Researcher: The target is YigI, a bacterial medium/long-chain acyl-CoA thioesterase.

Target sequence: MSAEFDLVRQKVTESFLKQTIMSTIGATIETIEPGEVTIKLPFKEGLSQQDGFIHAGVITTIVDSACGYAAMTLMPEDARVLTIEFKSNFASPAIGDFFIAKGKVIKPGRTIMIASGDVHAHKNVDNEAKLVSLMQASMMVINP

Starting binder sequence: SNYAERYNNMSDEEKEAVDALRDAFERAIAKSGGSEASQQLYERFSQAFVYLPGQVTTAEFLEELIEDLEFKGDPEYEGLIAGLKEELAELKAQ

Predicted structure:
């Protein structure tokens, strides 16, 4: 692991910590690799919709951020990311003890990047994961 | 801090670049028949146009956008892709 990429991890971590919504919902970054970021969300009752599932908006928030940060790892040091659009499909209810959102750049670019994202529900008692959501997002590279 | 403020503080040359990109995208939408999907995509990208001067030329942006839309393969953008290709061809012929 190069020292240069450690600076990228620091950039992503600092940006994530400034997003106060992440601490509010209890989300944390799990891994940061070139073009790939994972975010963990523990279940919290306060994030549930009326049927006891994690609200779709919360699920979308963590996977959108995972996609954006995945793109950020491939951008110049000073660049910021702006999500232009995404399309989401919900495959199953968000039921579990914690959730892992993974964002991965599938088409890098100078100005526009496309990332895919997924969210899986996990239970503490086994290591099976259930697909909750899929996303494809377009992000724009913003230089200062 | 916002789009209007950043645009108003640009040099005339930078404003001309932003306007040219906006006009090219709008012409491409008009050529495509102006679908709702294409208009929504324009609105989202246009928020970022003020950050592009000095980063990419209009032709470079159009090339990348066309590649990305073709990669996504969404039928709703087929008309827009054709319009963008026409705009790109006109720019390259100059």
């Amino acid at each position: 692991m190069s020292a240069e990429f450690d600076l990228v991890r620091q950039k992503v971590t600092e940006s994530f910590l400034k997003q106060t919504i992440m601490s509010t919902i209890g989300a944390t970054i799990e891994t940061i690799e070139p073009g790939e970021v994972t975010i963990k969300l523990p279940f919290k009752e306060g994030l549930s919709q009326q049927d006891g599932f994690i609200h779709a908006g919360v699920i979308t928030t963590i996977v959108d951020s995972a996609c954006g940060y995945a793109a950020m790892t491939l951008m110049p040091e000073d660049a910021r990311v702006l999500t232009i659009e995404f399309k989401s499909n919900f495959a199953s209810p968000a039921i579990g003890d914690f959730f892992i959102a993974k964002g991965k750049v599938i088409k890098p670019g100078r100005t526009i990047m496309i990332a895919s994202g997924d969210v899986h529900a996990h239970k503490n008692v086994d290591n099976e994961a259930k697909l909750v959501s899929l996303m494809q997002a377009s992000m724009m590279v913003i230089n200062p | 801090s916002n789009y209007a403020e950043r645009y108003n503080n640009m040099s005339d040359e930078e404003k001309e670049a932003v306007d040219a990109l906006r006009d090219a995208f709008e012409r491409a939408i008009a050529k495509s028949g102006g679908s709702e999907a294409s208009q929504q995509l324009y609105e989202r990208f246009s928020q970022a146009f003020v950050y592009l001067p000095g980063q990419v030329t209009t032709a470079e942006f159009l090339e990348e956008l066309i590649e990305d839309l073709e990669f996504k393969g969404d039928p709703e953008y087929e008309g827009l892709i054709a319009g963008l290709k026409e705009e790109l061809a006109e720019l390259k012929a100059q």

Modeller: All structures and outcomes here are computed, so the verdicts rest on predicted interface scores, not measured affinities.

Researcher: What happens with tyrosine in place of Phe45, in the binder's third helix?

Modeller: The mutation is predicted to be neutral. Either ring rests against the target's Ile84, Ile112 and Met140, and the hydroxyl finds no partner. The starting design remains the reference, the best so far, against which each mutant is judged.

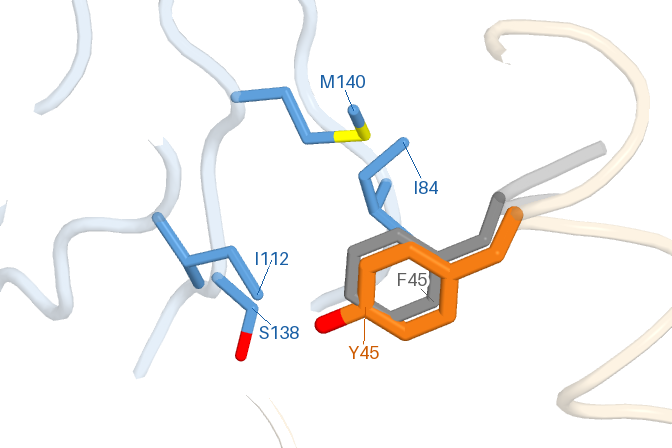
Tyrosine in place of Phe45 near the target's Ile84, Ile112 and Met140, with the old side chain gray, the new one orange and target residues blue. The close-ups each come from a single predicted structure, whose polar contacts are dashed; only those that persist from model to model count as bonds in the text.

Researcher: And glutamate in place of Asp74, in a binder loop?

Modeller: The score is about the same, so Asp74 stays. Both acids form a salt bridge with the target's Lys87, and the extra length seems to add nothing.

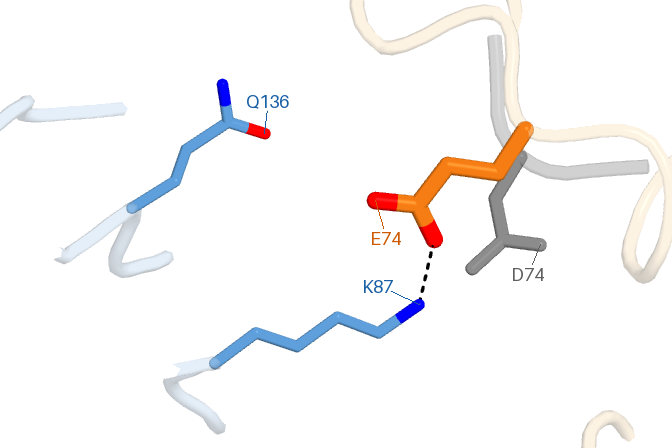
Glutamate in place of Asp74, with the target's Lys87 and Gln136.

Researcher: What about arginine in place of Gln55, in the loop after the third helix?

Modeller: This mutant is predicted to bind more tightly and becomes the reference. Glutamine hydrogen-bonds to the backbone of the target's Val141 and Asn143. Arginine instead lies against Val141 and Ile142, hydrogen-bonds to Asn143 and forms a salt bridge with the target's Asp78. Its length and charge probably both help. The binder's Arg6 and Tyr51 also gain hydrogen bonds to the end of the target chain.

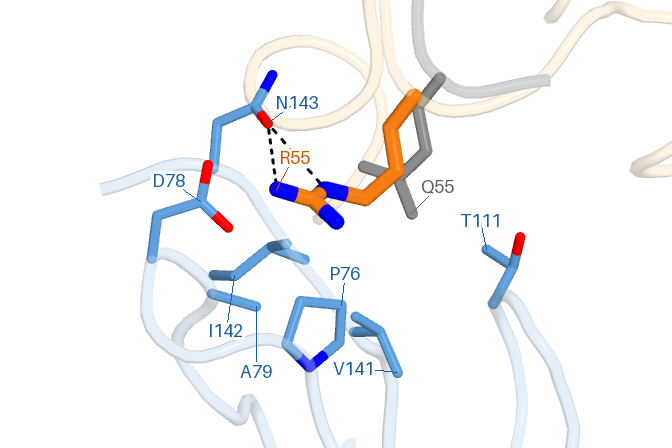
Arginine in place of Gln55, with the target's Asp78, Val141, Ile142 and Asn143.

Researcher: How does aspartate fare in place of Arg6, in the first helix?

Modeller: It is predicted to weaken binding, so Arg6 stays. Arginine donates a hydrogen bond to the backbone of the target's Pro144, whereas the short, negative aspartate makes no lasting contact. The binder's Arg55 also loses its bridge to the target's Asp78, which may add to the cost.

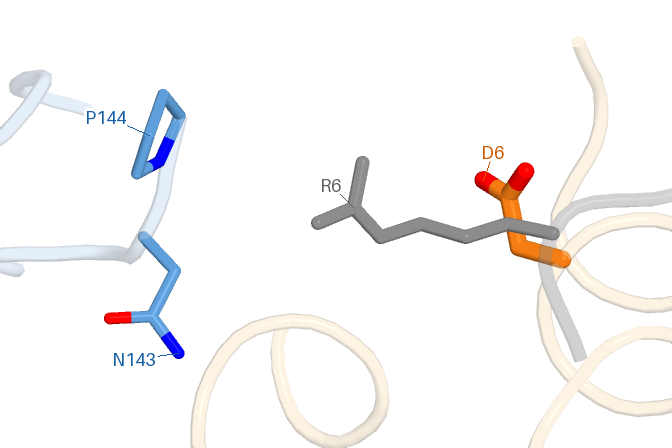
Aspartate in place of Arg6, with the target's Asn143 and Pro144.

Researcher: Back in the third helix, what does glutamine do in place of Leu52?

Modeller: It is predicted to be strongly deleterious and is dropped. Leucine sits against the target's Met140. Glutamine keeps that contact, touches Ile142 and hydrogen-bonds to the backbone of Val141, but the binder's Tyr51 and Pro53 lose their backbone hydrogen bonds to the target's Asn143. A polar amide may suit this greasy spot poorly and unsettle its neighbours.

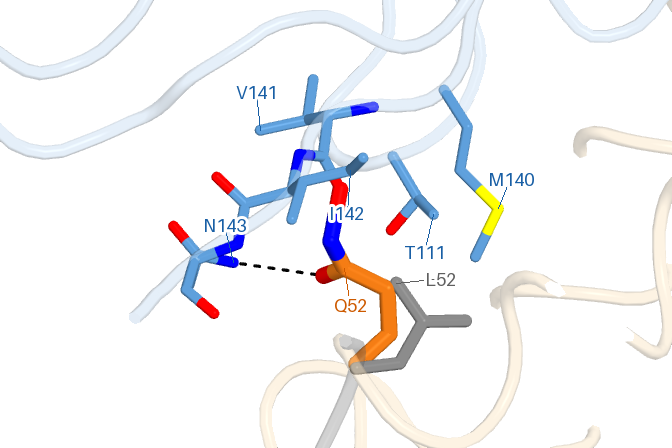
Glutamine in place of Leu52, with the target's Met140, Val141, Ile142 and Asn143.

Researcher: In the fourth helix, what about glutamate in place of Asp68?

Modeller: The prediction is neutral, leaving the reference unchanged. Both residues touch the target's Ile112 and Ile114. Glutamate trades the salt bridge with the target's Lys107 for a hydrogen bond to Ser138, and comes close to the like-charged Glu85. The gains and losses may cancel.

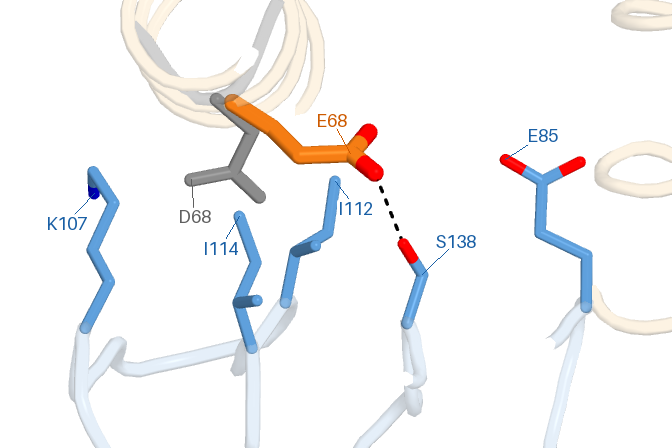
Glutamate in place of Asp68, with the target's Glu85, Lys107, Ile112, Ile114 and Ser138.

Researcher: And histidine in place of Arg44, in the third helix?

Modeller: Predicted binding hardly changes, and Arg44 stays. Histidine still leans on the target's Glu85, with a hydrogen bond replacing arginine's salt bridge. A polar partner appears to suffice here.

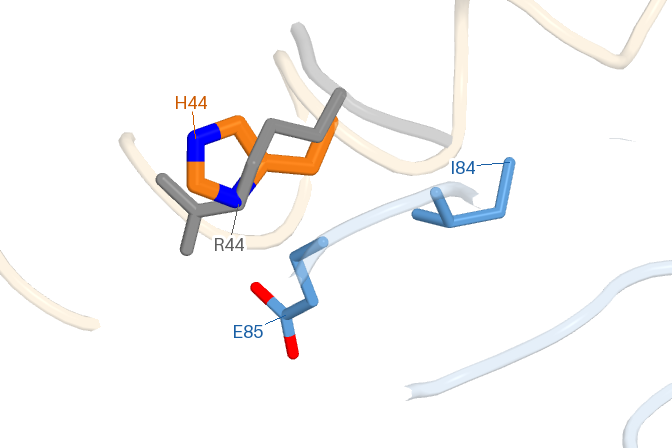
Histidine in place of Arg44, with the target's Ile84 and Glu85.

Researcher: What comes of tyrosine in place of Lys72, in the fourth helix?

Modeller: The mutant is far inferior by the score, so lysine stays. Lysine pairs with the target's Glu85, hydrogen-bonds to Ser138 and lays its chain on Ile114. Tyrosine gives all that up and settles against the target's Lys87 and Gln136. The site seems to suit a flexible, positive side chain.

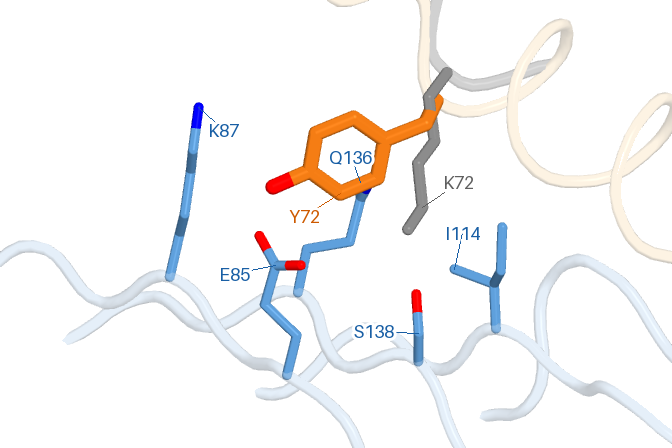
Tyrosine in place of Lys72, with the target's Glu85, Lys87, Ile114, Gln136 and Ser138.

Researcher: In the same helix, what about tyrosine in place of Glu64?

Modeller: It is predicted to impair binding severely and is not kept. Glutamate hydrogen-bonds to the backbone of the target's Arg110, Thr111 and Ile112, and to the Thr111 side chain. The mutant has no reliable modelled placement, so its contacts cannot be read. A bulky ring presumably cannot stand in for a carboxylate facing backbone amides.

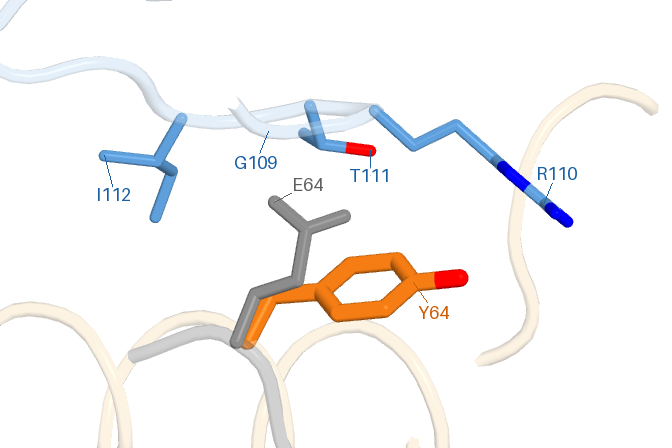
Tyrosine in place of Glu64, with the target's Gly109, Arg110, Thr111 and Ile112.

Researcher: And methionine in place of its neighbour Leu65?

Modeller: This one is predicted to be neutral, and leucine stays. Leucine rests on the target's Ile112, while methionine only grazes it, suggesting that a snug fit here matters little.

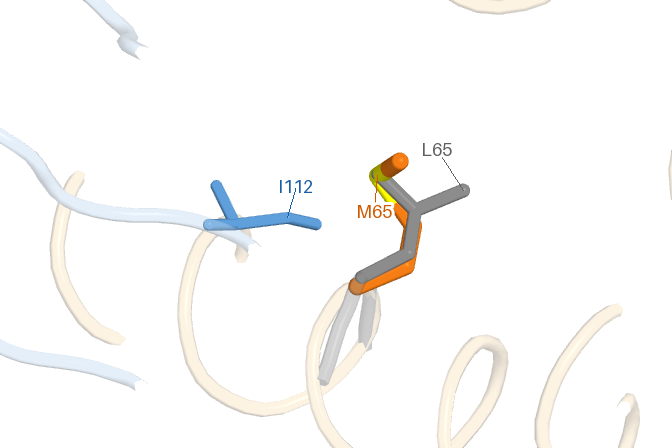
Methionine in place of Leu65, with the target's Ile112.

Researcher: What does methionine do in place of Glu64?

Modeller: The mutant is predicted to bind much more weakly, so the reference stands. Methionine touches the target's Thr111 but makes none of glutamate's hydrogen bonds. The binder's Arg6 and Tyr51 also lose theirs to the target's tail. Since methionine is roughly glutamate's size, the missing carboxylate is the likely cause.

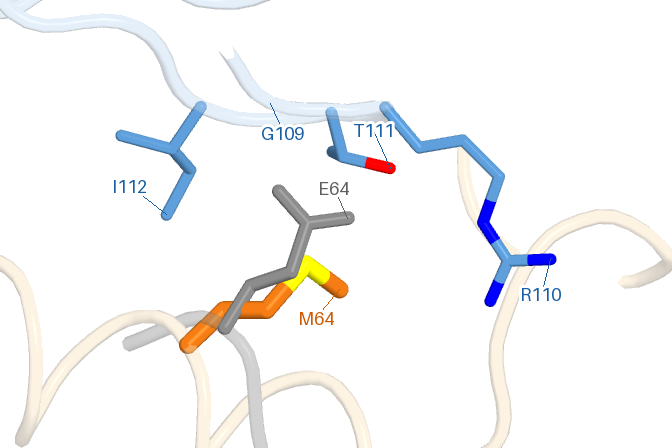
Methionine in place of Glu64, with the target's Arg110, Thr111 and Ile112.

Researcher: How about leucine in place of Ala48, in the third helix?

Modeller: It is predicted to be deleterious, and alanine stays. Leucine gains no partner beyond the target's Met140, which alanine already touches, and the binder's Phe61 loses contact with the target's Ile112. The extra bulk may disturb the packing nearby.

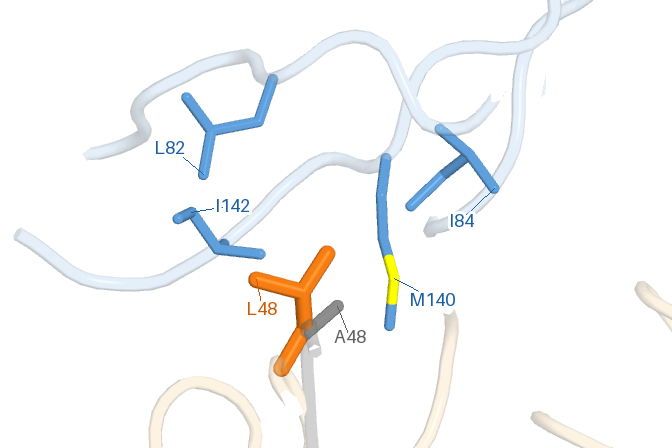
Leucine in place of Ala48, with the target's Leu82, Ile84, Met140 and Ile142.

Researcher: And aspartate in place of Glu64?

Modeller: That mutation is predicted to strengthen binding and joins Arg55 in the reference. Aspartate gives up the backbone hydrogen bonds to the target's Arg110 and Ile112, but keeps those to Thr111 and gains a salt bridge with Arg110. Unlike tyrosine or methionine, it preserves the carboxylate, and its shorter reach may suit this target loop better.

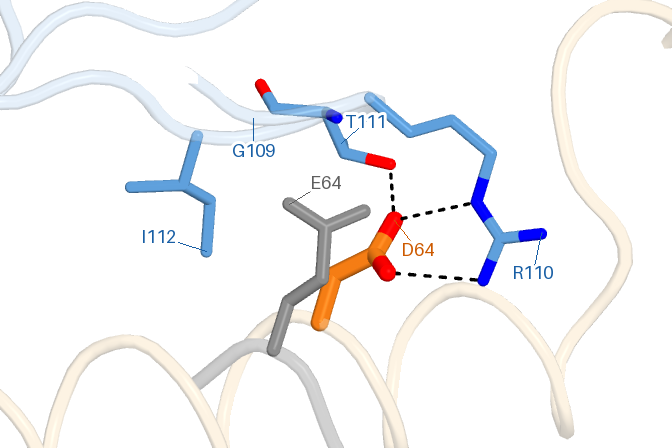
Aspartate in place of Glu64, with the target's Arg110, Thr111 and Ile112.

Researcher: Further along the fourth helix, what about methionine in place of Phe71?

Modeller: It is inferior by the score, so Phe71 stays. Both side chains touch the target's Lys107 and Ile114, so their partners do not explain the drop. A broad, rigid ring may cover that surface better than a flexible chain.

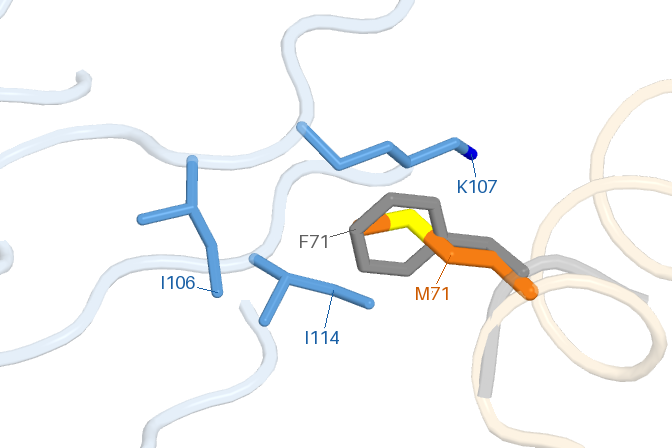
Methionine in place of Phe71, with the target's Ile106, Lys107 and Ile114.

Researcher: What happens with serine in place of the loop's Arg55?

Modeller: Predicted binding is weaker, and arginine is retained. In this reference it bridges to the target's Asp78, hydrogen-bonds to Asn143 and lies along Ala79, Val141 and Ile142. Serine holds none of these, probably because it lacks both the reach and the charge.

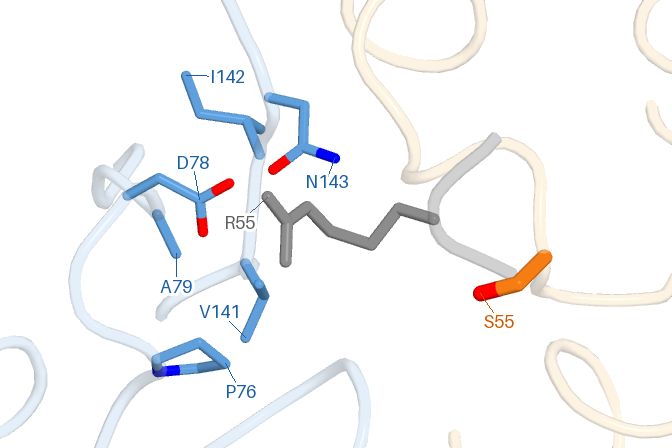
Serine in place of Arg55, with the target's Asp78, Ala79, Val141, Ile142 and Asn143.

Researcher: And aspartate in place of Tyr51, in the third helix?

Modeller: The mutation is predicted to impair binding and is set aside. Aspartate keeps the contact with the target's Ile142 and the backbone hydrogen bonds to Asn143, but is probably a poorer cover for isoleucine than a ring. The binder's Arg6 also loses its bond to the target's Pro144 and ends up near the like-charged Arg80.

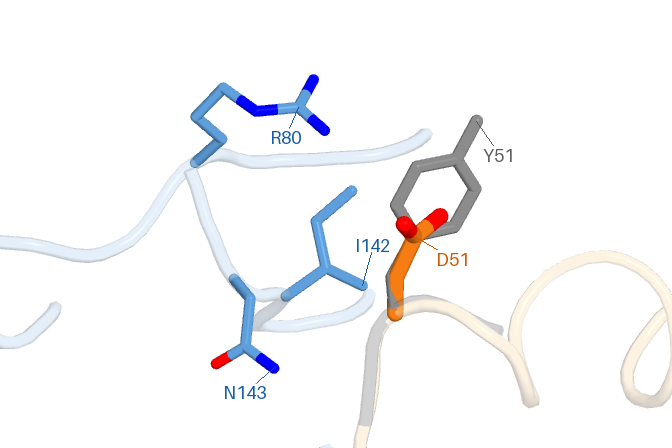
Aspartate in place of Tyr51, with the target's Arg80, Ile142 and Asn143.

Researcher: What about the opposite charge, arginine in place of Tyr51?

Modeller: It too is predicted to be deleterious, so tyrosine stays. Arginine still touches the target's Ile142 and bonds to Asn143, but brings positive charge close to its Arg80, and the binder's Arg55 loses the bridge to the target's Asp78. With both charges disfavored, an uncharged ring seems the better match.

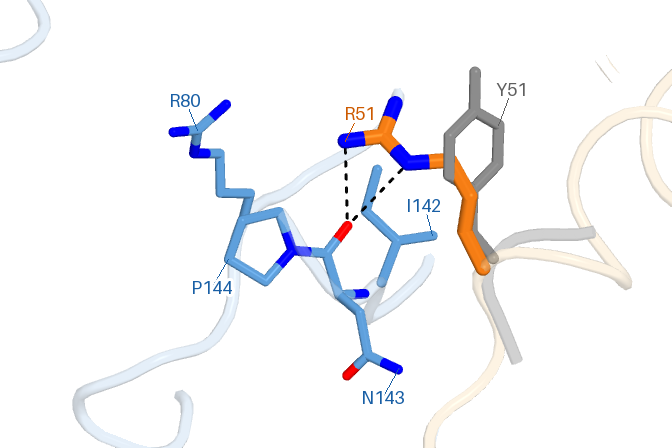
Arginine in place of Tyr51, with the target's Arg80, Ile142 and Asn143.

Researcher: In the fourth helix, how does phenylalanine fare in place of Asp68?

Modeller: This mutant is superior by the score and becomes the reference. Aspartate by now touches only the target's Ile112, with no salt bridge. Phenylalanine spreads across Ile112, Ile114 and Ser138, although the binder's Lys72 loses its hydrogen bond to that serine. Exchanging one acid for another was neutral earlier, so the gain plausibly comes from covering nonpolar strand surface with a ring.

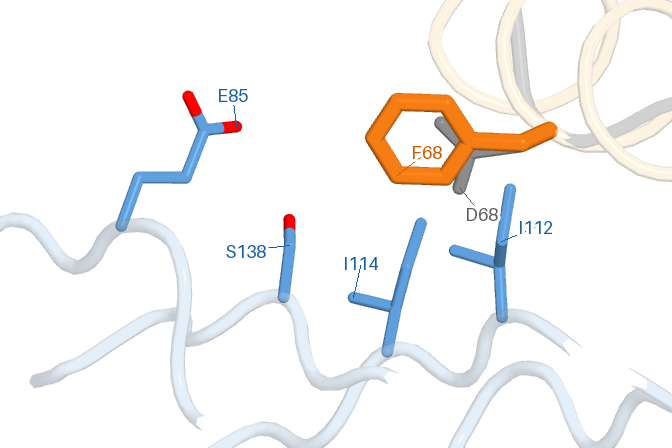
Phenylalanine in place of Asp68, with the target's Ile112, Ile114 and Ser138.

Researcher: Which design is best overall?

Modeller: The one carrying Arg55, Asp64 and Phe68. It is far superior to the start by the score, and its interface is predicted with confidence.

Final sequence: SNYAERYNNMSDEEKEAVDALRDAFERAIAKSGGSEASQQLYERFSQAFVYLPGRVTTAEFLEDLIEFLEFKGDPEYEGLIAGLKEELAELKAQ

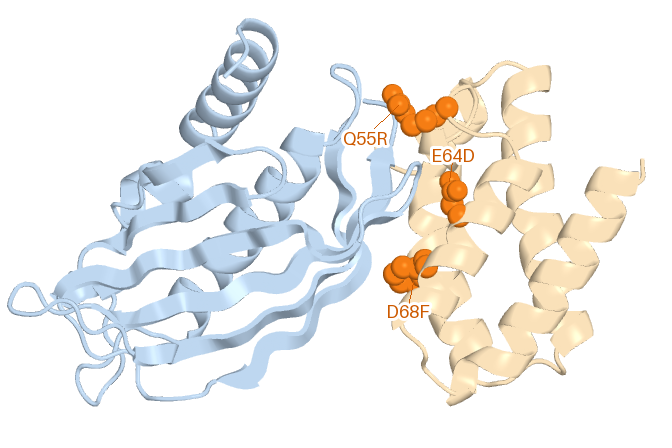
The final complex, with the target pale blue, the binder pale orange and side chains that differ from the start as orange spheres.

Researcher: What does this target want from a binder?

Modeller: The predictions favor nonpolar cover for the target's strands, with polar anchors around it. The binder's Phe45, Ala48, Leu52 and Phe61 gather on the target's Met140, with a small residue preferred at 48. Rings are favored at binder position 51, against the target's Ile142, and at 68 and 71, over its Ile114.

For anchors, they favor an acid at binder position 64, preferably aspartate, facing the target's Arg110 and Thr111. Lysine suits 72, opposite the target's Glu85, while arginines at 55 and 6 reach its Asp78 and Pro144. Binder positions 44, 45, 65 and 74 tolerate the substitutions tried.

The largest predicted losses come from removing the acid at 64, or putting tyrosine at 72 or glutamine at 52. The predictions also discourage charge at 51, extra bulk at 48, methionine at 71, serine at 55 and aspartate at 6.